# Engineering a nanobody against an Activator of Hsp90 ATPase homologue domain

The surface covered by this nanobody combines helices, short stretches of strand and the loops around them, and it displays both aromatic and acidic side chains. It belongs to an Activator of Hsp90 ATPase homologue 1/2-like C-terminal domain-containing protein from Actinomycetes. All structures and binding changes here were computed by a model that predicts and rates each variant's interface, and none was measured.

Target sequence: MTDTTIAGDFTAVLDLPAAPEDLIALFTSPEGVSRWWGPTTGDGKIGGVLVISFGEHGQNAVRVLQTDPGRVVWEPVVADGLTPTGHTHEWLGTTIEVEVRAAGEGAQLHFRHRGLTPKLACWDDCVAGWNHFMASISSLLRTGSGHPYGS

Starting nanobody: QVQLVESGGGLVQPGGSLRLSCAASGFTVPPRAYAWFRQAPGKEREGVSWLRNFFGVATYVDSVKDRFTISRHNANNTVYLQMNMLKPEDTAIYYCAALTSYGSPKSPEKYDYWGQGTQVTVSS

Residues are numbered sequentially along each chain, without an antibody numbering scheme. Every swap was made in the binder, within its loops CDR1, CDR2 and CDR3. Each mutant was built from the running best and compared with it, beginning with the starting nanobody, which the model could not place confidently on the target.

## A to V at position 33, R to F at position 52, S to K at position 104, P to T at position 105

This mutant was predicted to bind far better and became the running best. In CDR2, F52 lay against target D124, D125 and A128. In CDR3, T105 hydrogen-bonded to target D124 through both its backbone and its side chain. Threonine offers a backbone NH and a hydroxyl, both absent from proline and both suited to an aspartate. V33 only grazed target D125, and K104 was at the fringe, near target P118 and D124. Because the swaps came together, none could be credited alone.

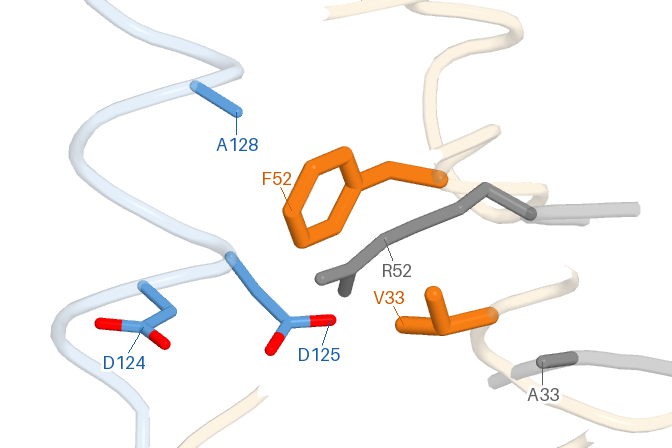
R to F at position 52 and A to V at position 33 beside target D124, D125 and A128, with old side chains gray, new ones orange and target residues blue. These views use one predicted model apiece and draw its polar contacts as dashes; the text goes by what most predictions agree on, which may be fewer bonds.

## L to R at position 99

The mutant scored far below the running best. L99, in CDR3, had made no lasting contact with the target, yet with arginine there the model found no reliable binding mode. The contacts did not explain the loss.

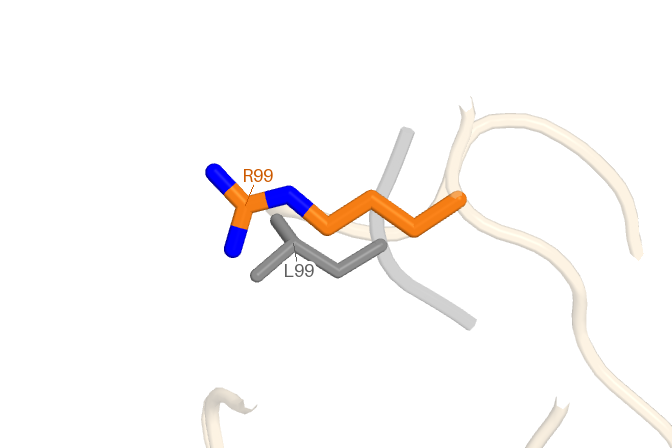
L to R at position 99, with no target residue near enough to be drawn.

## T to K at position 105

The modelled interface deteriorated sharply. T105 had been hydrogen-bonded to target D124, whereas the lysine mutant could not be placed with confidence. A positive charge might seem a natural partner for aspartate, but a long, flexible lysine probably could not reproduce the close fit of threonine's hydroxyl.

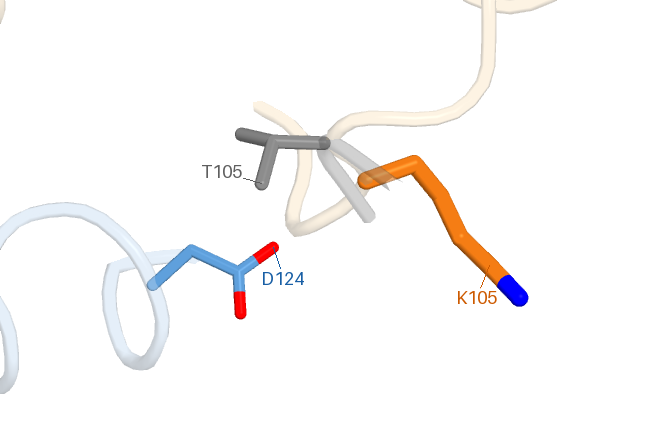
T to K at position 105, beside target D124.

## R to Q at position 32, F to H at position 55, Y to L at position 102, G to Y at position 103

These swaps came out behind in the prediction. In CDR1, neutral Q32 gave up the salt bridge from R32 to target D125. In CDR3, L102 lost the tyrosine's hydrogen bond to the backbone of target H87 and its packing on target G86 and A121, while Y103 merely brushed the latter. In CDR2, H55 made hydrogen bonds to target D125 and G129 but no longer touched target F54. The new polar contacts, including one from the N53 backbone to target H57, apparently did not repay the losses.

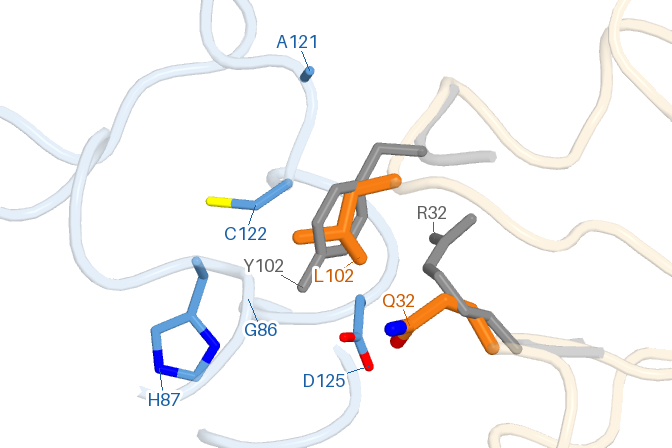
Y to L at position 102 and R to Q at position 32, with target G86, H87, A121, C122 and D125.

## R to N at position 32, F to N at position 52, F to K at position 54, V to N at position 57

This mutant was predicted to bind far worse, and no dependable pose remained. Binder F54 had rested on target F54, H57, T85 and H87, and binder V57 on target A128 and H132. Making these residues and F52 polar probably stripped CDR2 of much of its packing surface, while N32 removed the charge that had paired with target D125.

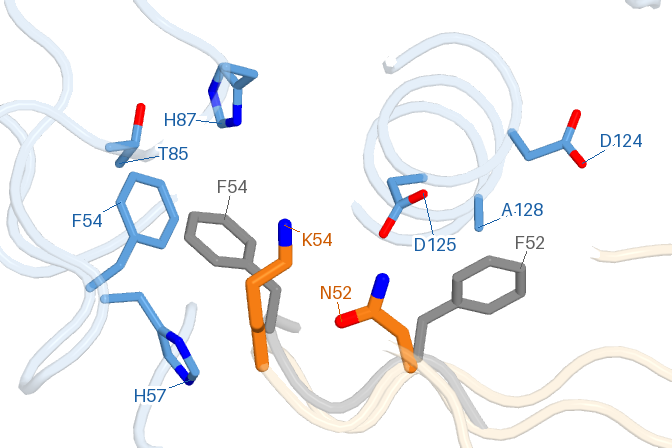
F to K at position 54 and F to N at position 52, laid onto the earlier design's pose, with target F54, H57, H87 and D125.

## Y to V at position 34, N to L at position 53, K to E at position 110

The modelled interface improved greatly, and all three swaps were carried forward. Positions 34 and 110 had no consistent target contact before or after. N53 had only skimmed target H57, whereas L53 hydrogen-bonded to it through the backbone. Binder F54 exchanged target T85 for G58 and Q59, and F55 reached target H87, although Y102 lost its hold on that histidine. The swaps may have acted indirectly, by changing how the loops sat.

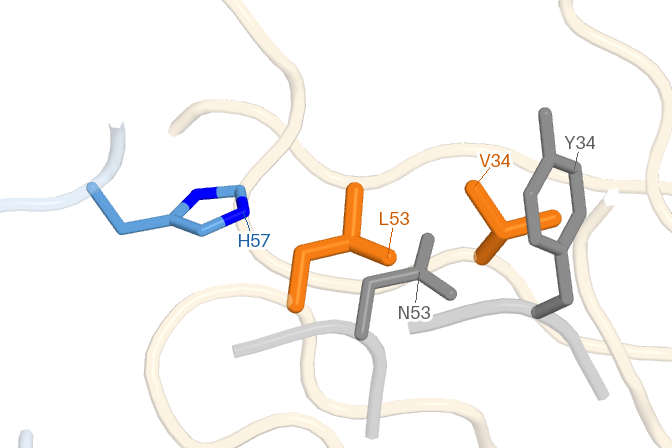
N to L at position 53 and Y to V at position 34, with target H57.

## L to F at position 53, F to L at position 54, T to S at position 59

The prediction put this mutant far behind. F53 kept the backbone bond to target H57, but L54 retained only that residue from the phenylalanine's broad footprint. S59 lost the threonine's contact with target A128, and F55 came away from target H87, D125 and C126. Reduced CDR2 packing was a plausible cause.

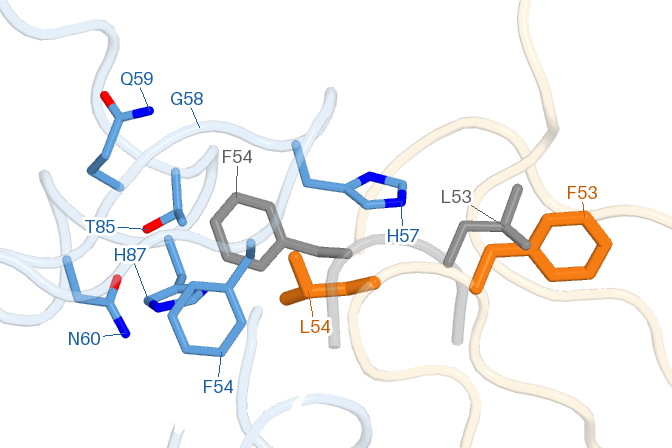
F to L at position 54 and L to F at position 53, with target F54, H57, G58, Q59 and H87.

## L to R at position 99

This time the mutant scored above the running best and replaced it. Where leucine had made no stable contact, R99 formed a salt bridge with target D125. R32 lost its own bridge to that aspartate, so the new arginine appeared to take over the role. Y102 regained its packing and hydrogen bond at target H87 and also met D125, while F52 left target D124 and T59 loosened from target A128.

The same swap had scored far lower before positions 34, 53 and 110 changed. Its predicted value therefore depended on the surrounding sequence.

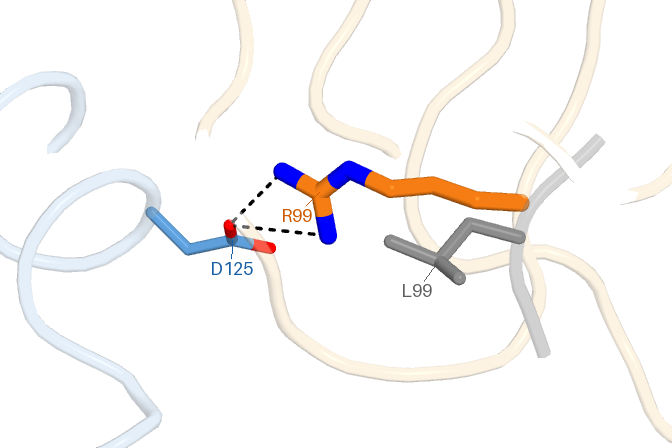
L to R at position 99, with target D125.

## F to Q at position 52, F to L at position 54, Y to R at position 102

Predicted binding was far worse, and the model could no longer settle on a pose. The swaps removed rings that had covered target D125 and A128, the strand residues around target H57, and the patch around target H87 and C122. Flexible or aliphatic replacements probably could not supply the same flat packing surfaces.

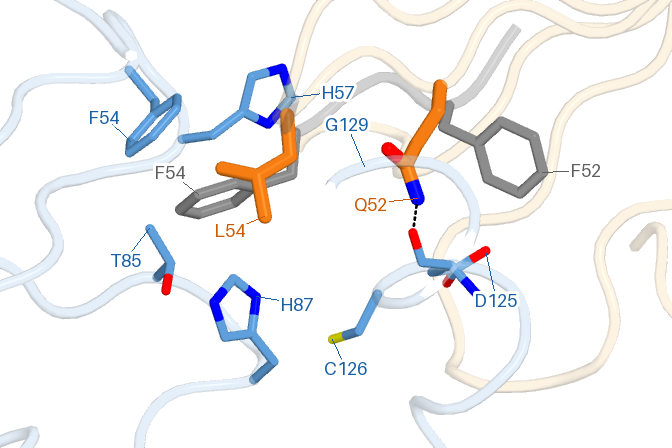
F to L at position 54 and F to Q at position 52, with target F54, H57, H87 and D125.

## F to Y at position 52, L to S at position 53, V to I at position 57, K to S at position 104

This mutant scored below the running best, although little changed at the interface. Y52 still lay on target D125 and A128, S53 kept the backbone bond to target H57, and S104 remained marginal at target D124. I57 lost valine's contact with target F133, but Y102 and G103 gained hydrogen bonds to target H87 and A121, respectively. The contacts offered no clear reason for the decline.

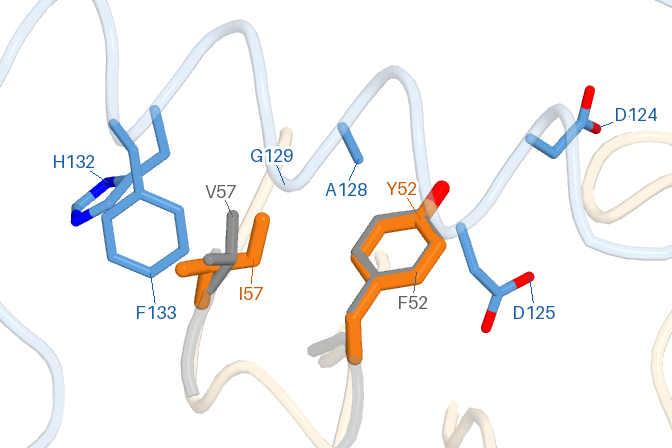
V to I at position 57 and F to Y at position 52, with target D125, A128, H132 and F133.

## F to W at position 54

Tryptophan came out far behind in the prediction. It still met target F54, H57 and H87 but lost G58 and Q59. The neighbouring binder F55 gained target A128 while losing target F54, H87 and D125. The larger ring probably disturbed the fit of both residues, so aromatic character alone did not seem sufficient.

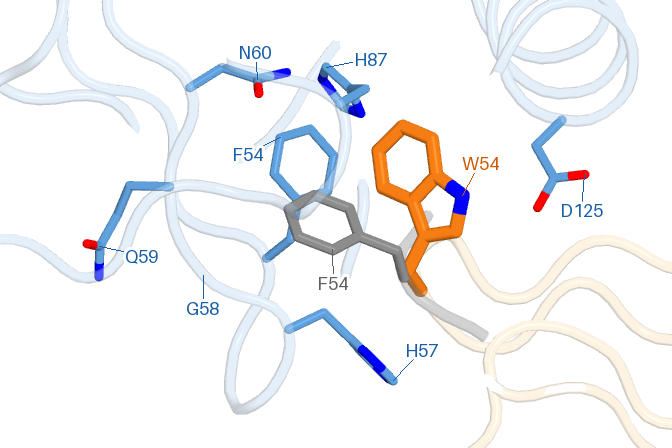
F to W at position 54, with target F54, H57, G58, Q59 and H87.

## F to L at position 54

Made alone, this swap caused a large deterioration of the modelled interface. Leucine kept target F54 and H57 but missed G58, Q59 and H87. Binder F55 also lost target D125 and C126, and V57 lost target F133. With both a larger and a smaller hydrophobic residue scoring poorly, the site appeared to select phenylalanine's size and shape.

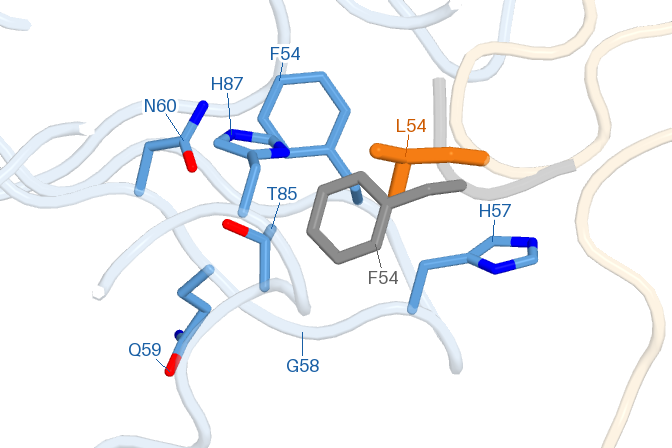
F to L at position 54, with target F54, H57, G58, Q59 and H87.

## R to H at position 32, F to L at position 52, F to Y at position 55, Y to S at position 102

The mutant was predicted to bind far worse. L52 lost target A128, and Y55 lost target F54, H87 and D125. S102 hydrogen-bonded to target H87 and E90 but covered less than tyrosine had, while H32 settled against target G86, which arginine had only grazed. Again, new hydrogen bonds did not seem to make up for lost aromatic packing.

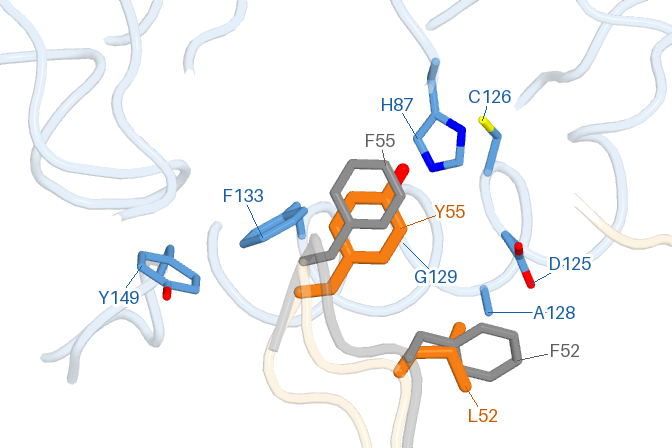
F to Y at position 55 and F to L at position 52, with target H87, D125, C126, A128, G129 and F133.

## F to V at position 55

Valine scored below phenylalanine. The ring had spanned target F54, H87, D125, C126, G129 and F133, whereas V55 reached only H132 and F133. Binder F54 moved from target G58 and Q59 toward F133 and Y149, and L53 lost its backbone bond to target H57. The loop seemed to shift without the ring to support it.

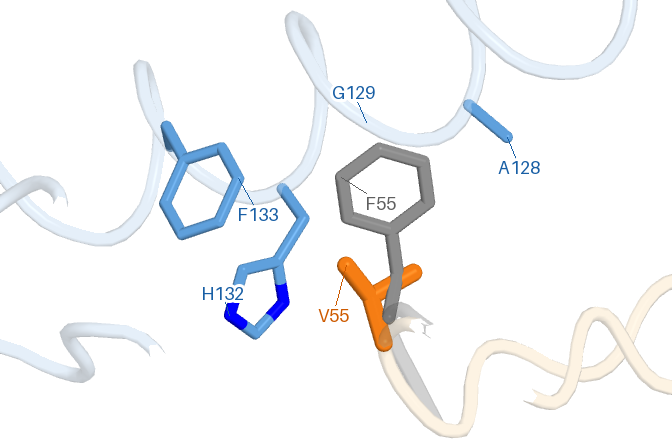
F to V at position 55, with the old binder laid onto the new pose beside target A128, G129, H132 and F133.

## G to M at position 56, Y to I at position 102, K to N at position 104, T to Y at position 105

The result fell far behind in the prediction, with no trustworthy placement on the target. G56 and K104 had been peripheral, near target Y149 and D124, respectively. Losing the hydrogen bonds from Y102 to target H87 and from T105 to target D124 could have mattered, as could the added bulk at position 56.

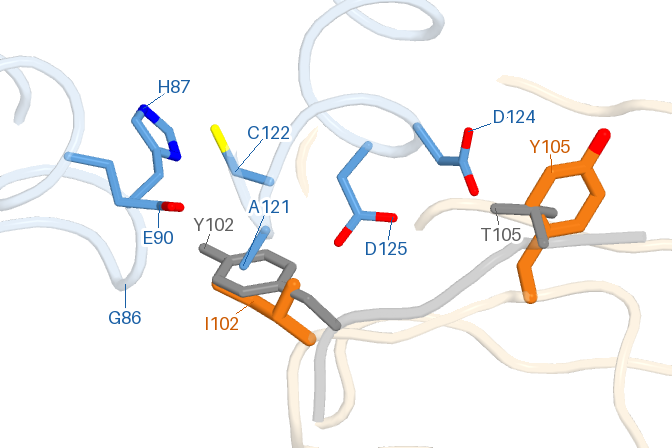
Y to I at position 102 and T to Y at position 105, with target H87, C122, D124 and D125.

## F to L at position 55

Leucine was predicted to bind far worse. It lay on target G129, H132, F133 and Y149, abandoning F54, H87, D125 and C126. As with valine, binder L53 lost its bond to target H57, and binder F54 left target G58 and Q59. Neither aliphatic residue seemed able to replace the ring, though the contacts did not show why leucine cost more.

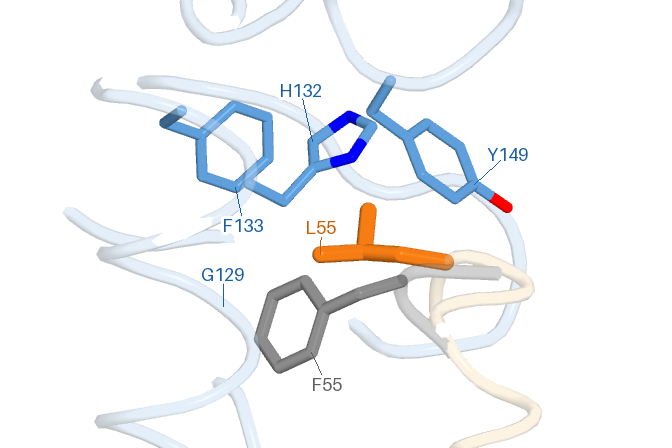
F to L at position 55, with the old binder laid onto the new pose beside target G129, H132, F133 and Y149.

## T to L at position 59, Y to Q at position 102, T to I at position 105

This combination scored far below the running best and yielded no convincing complex. T59 had only brushed target A128, so the CDR3 swaps were likelier causes. Glutamine lacks the ring that had lain on target H87 and C122, and isoleucine, although branched like threonine, has no hydroxyl to offer target D124.

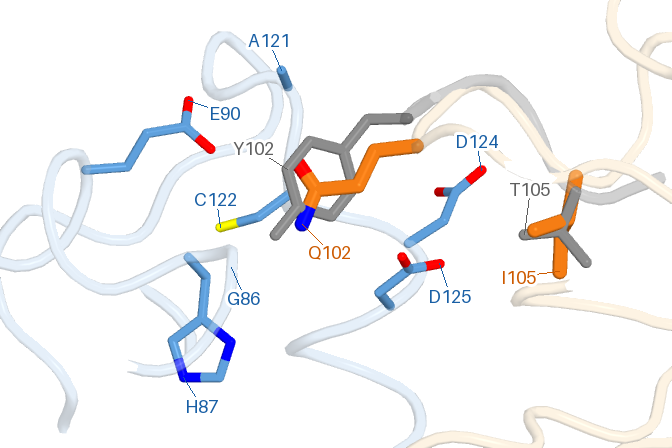
Y to Q at position 102 and T to I at position 105, with target H87, C122, D124 and D125.

## G to I at position 56

The modelled interface deteriorated steeply. Glycine had just touched target Y149, and isoleucine found no steady partner. L53 lost its bond to target H57, and binder F54 slid from target G58 and Q59 toward T85. Glycine permits backbone angles that a branched residue resists, so it may have preserved the shape of CDR2.

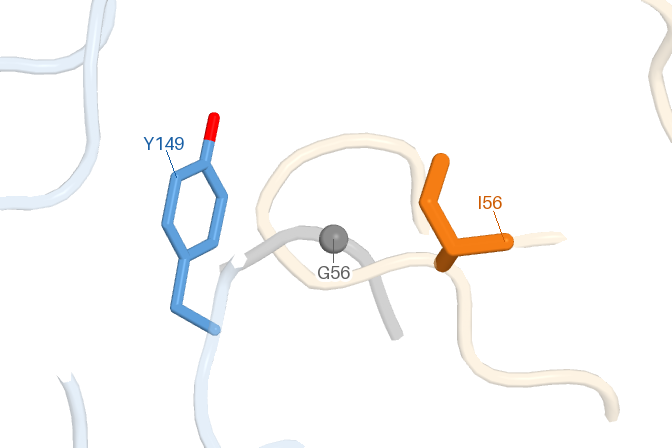
G to I at position 56, with target Y149.

## The resulting design and the target's preferences

The overall best design came from the second L to R swap at position 99. It carried V33, V34, F52, L53, R99, K104, T105 and E110, had a confidently modelled interface and was predicted to bind far better than the start.

Final nanobody: QVQLVESGGGLVQPGGSLRLSCAASGFTVPPRVVAWFRQAPGKEREGVSWLFLFFGVATYVDSVKDRFTISRHNANNTVYLQMNMLKPEDTAIYYCAARTSYGKTKSPEEYDYWGQGTQVTVSS

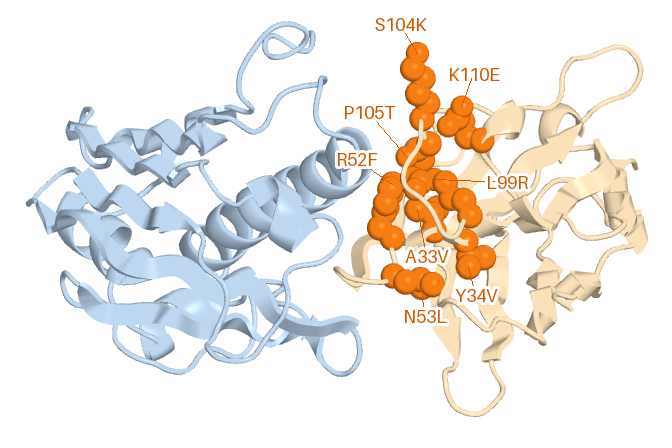
The whole final complex, with the target pale blue, the binder pale orange and side chains that differ from the start as orange spheres.

In CDR2, the predictions favored phenylalanine at binder position 54, against target F54, H57 to Q59 and H87, and at position 55, reaching from target F54 and H87 to the helix bearing C126, G129 and F133. Single swaps also supported glycine at position 56. F52 and V57 added hydrophobic packing around target A128, and the backbone at position 53 bonded to target H57, though these positions were changed only in combination.

In CDR3, the predictions favored a short hydroxyl-bearing residue, T105, at target D124, and a positive one, R99, at target D125, the latter only once V34, L53 and E110 were present. Tyrosine at position 102 combined packing with a hydrogen bond to target H87, and every mutant that replaced it scored lower, always alongside other swaps.

The predictions argued against resizing the ring at position 54, putting an aliphatic residue at 55, adding bulk at 56, placing lysine at 105, or trading broad aromatic packing for scattered hydrogen bonds.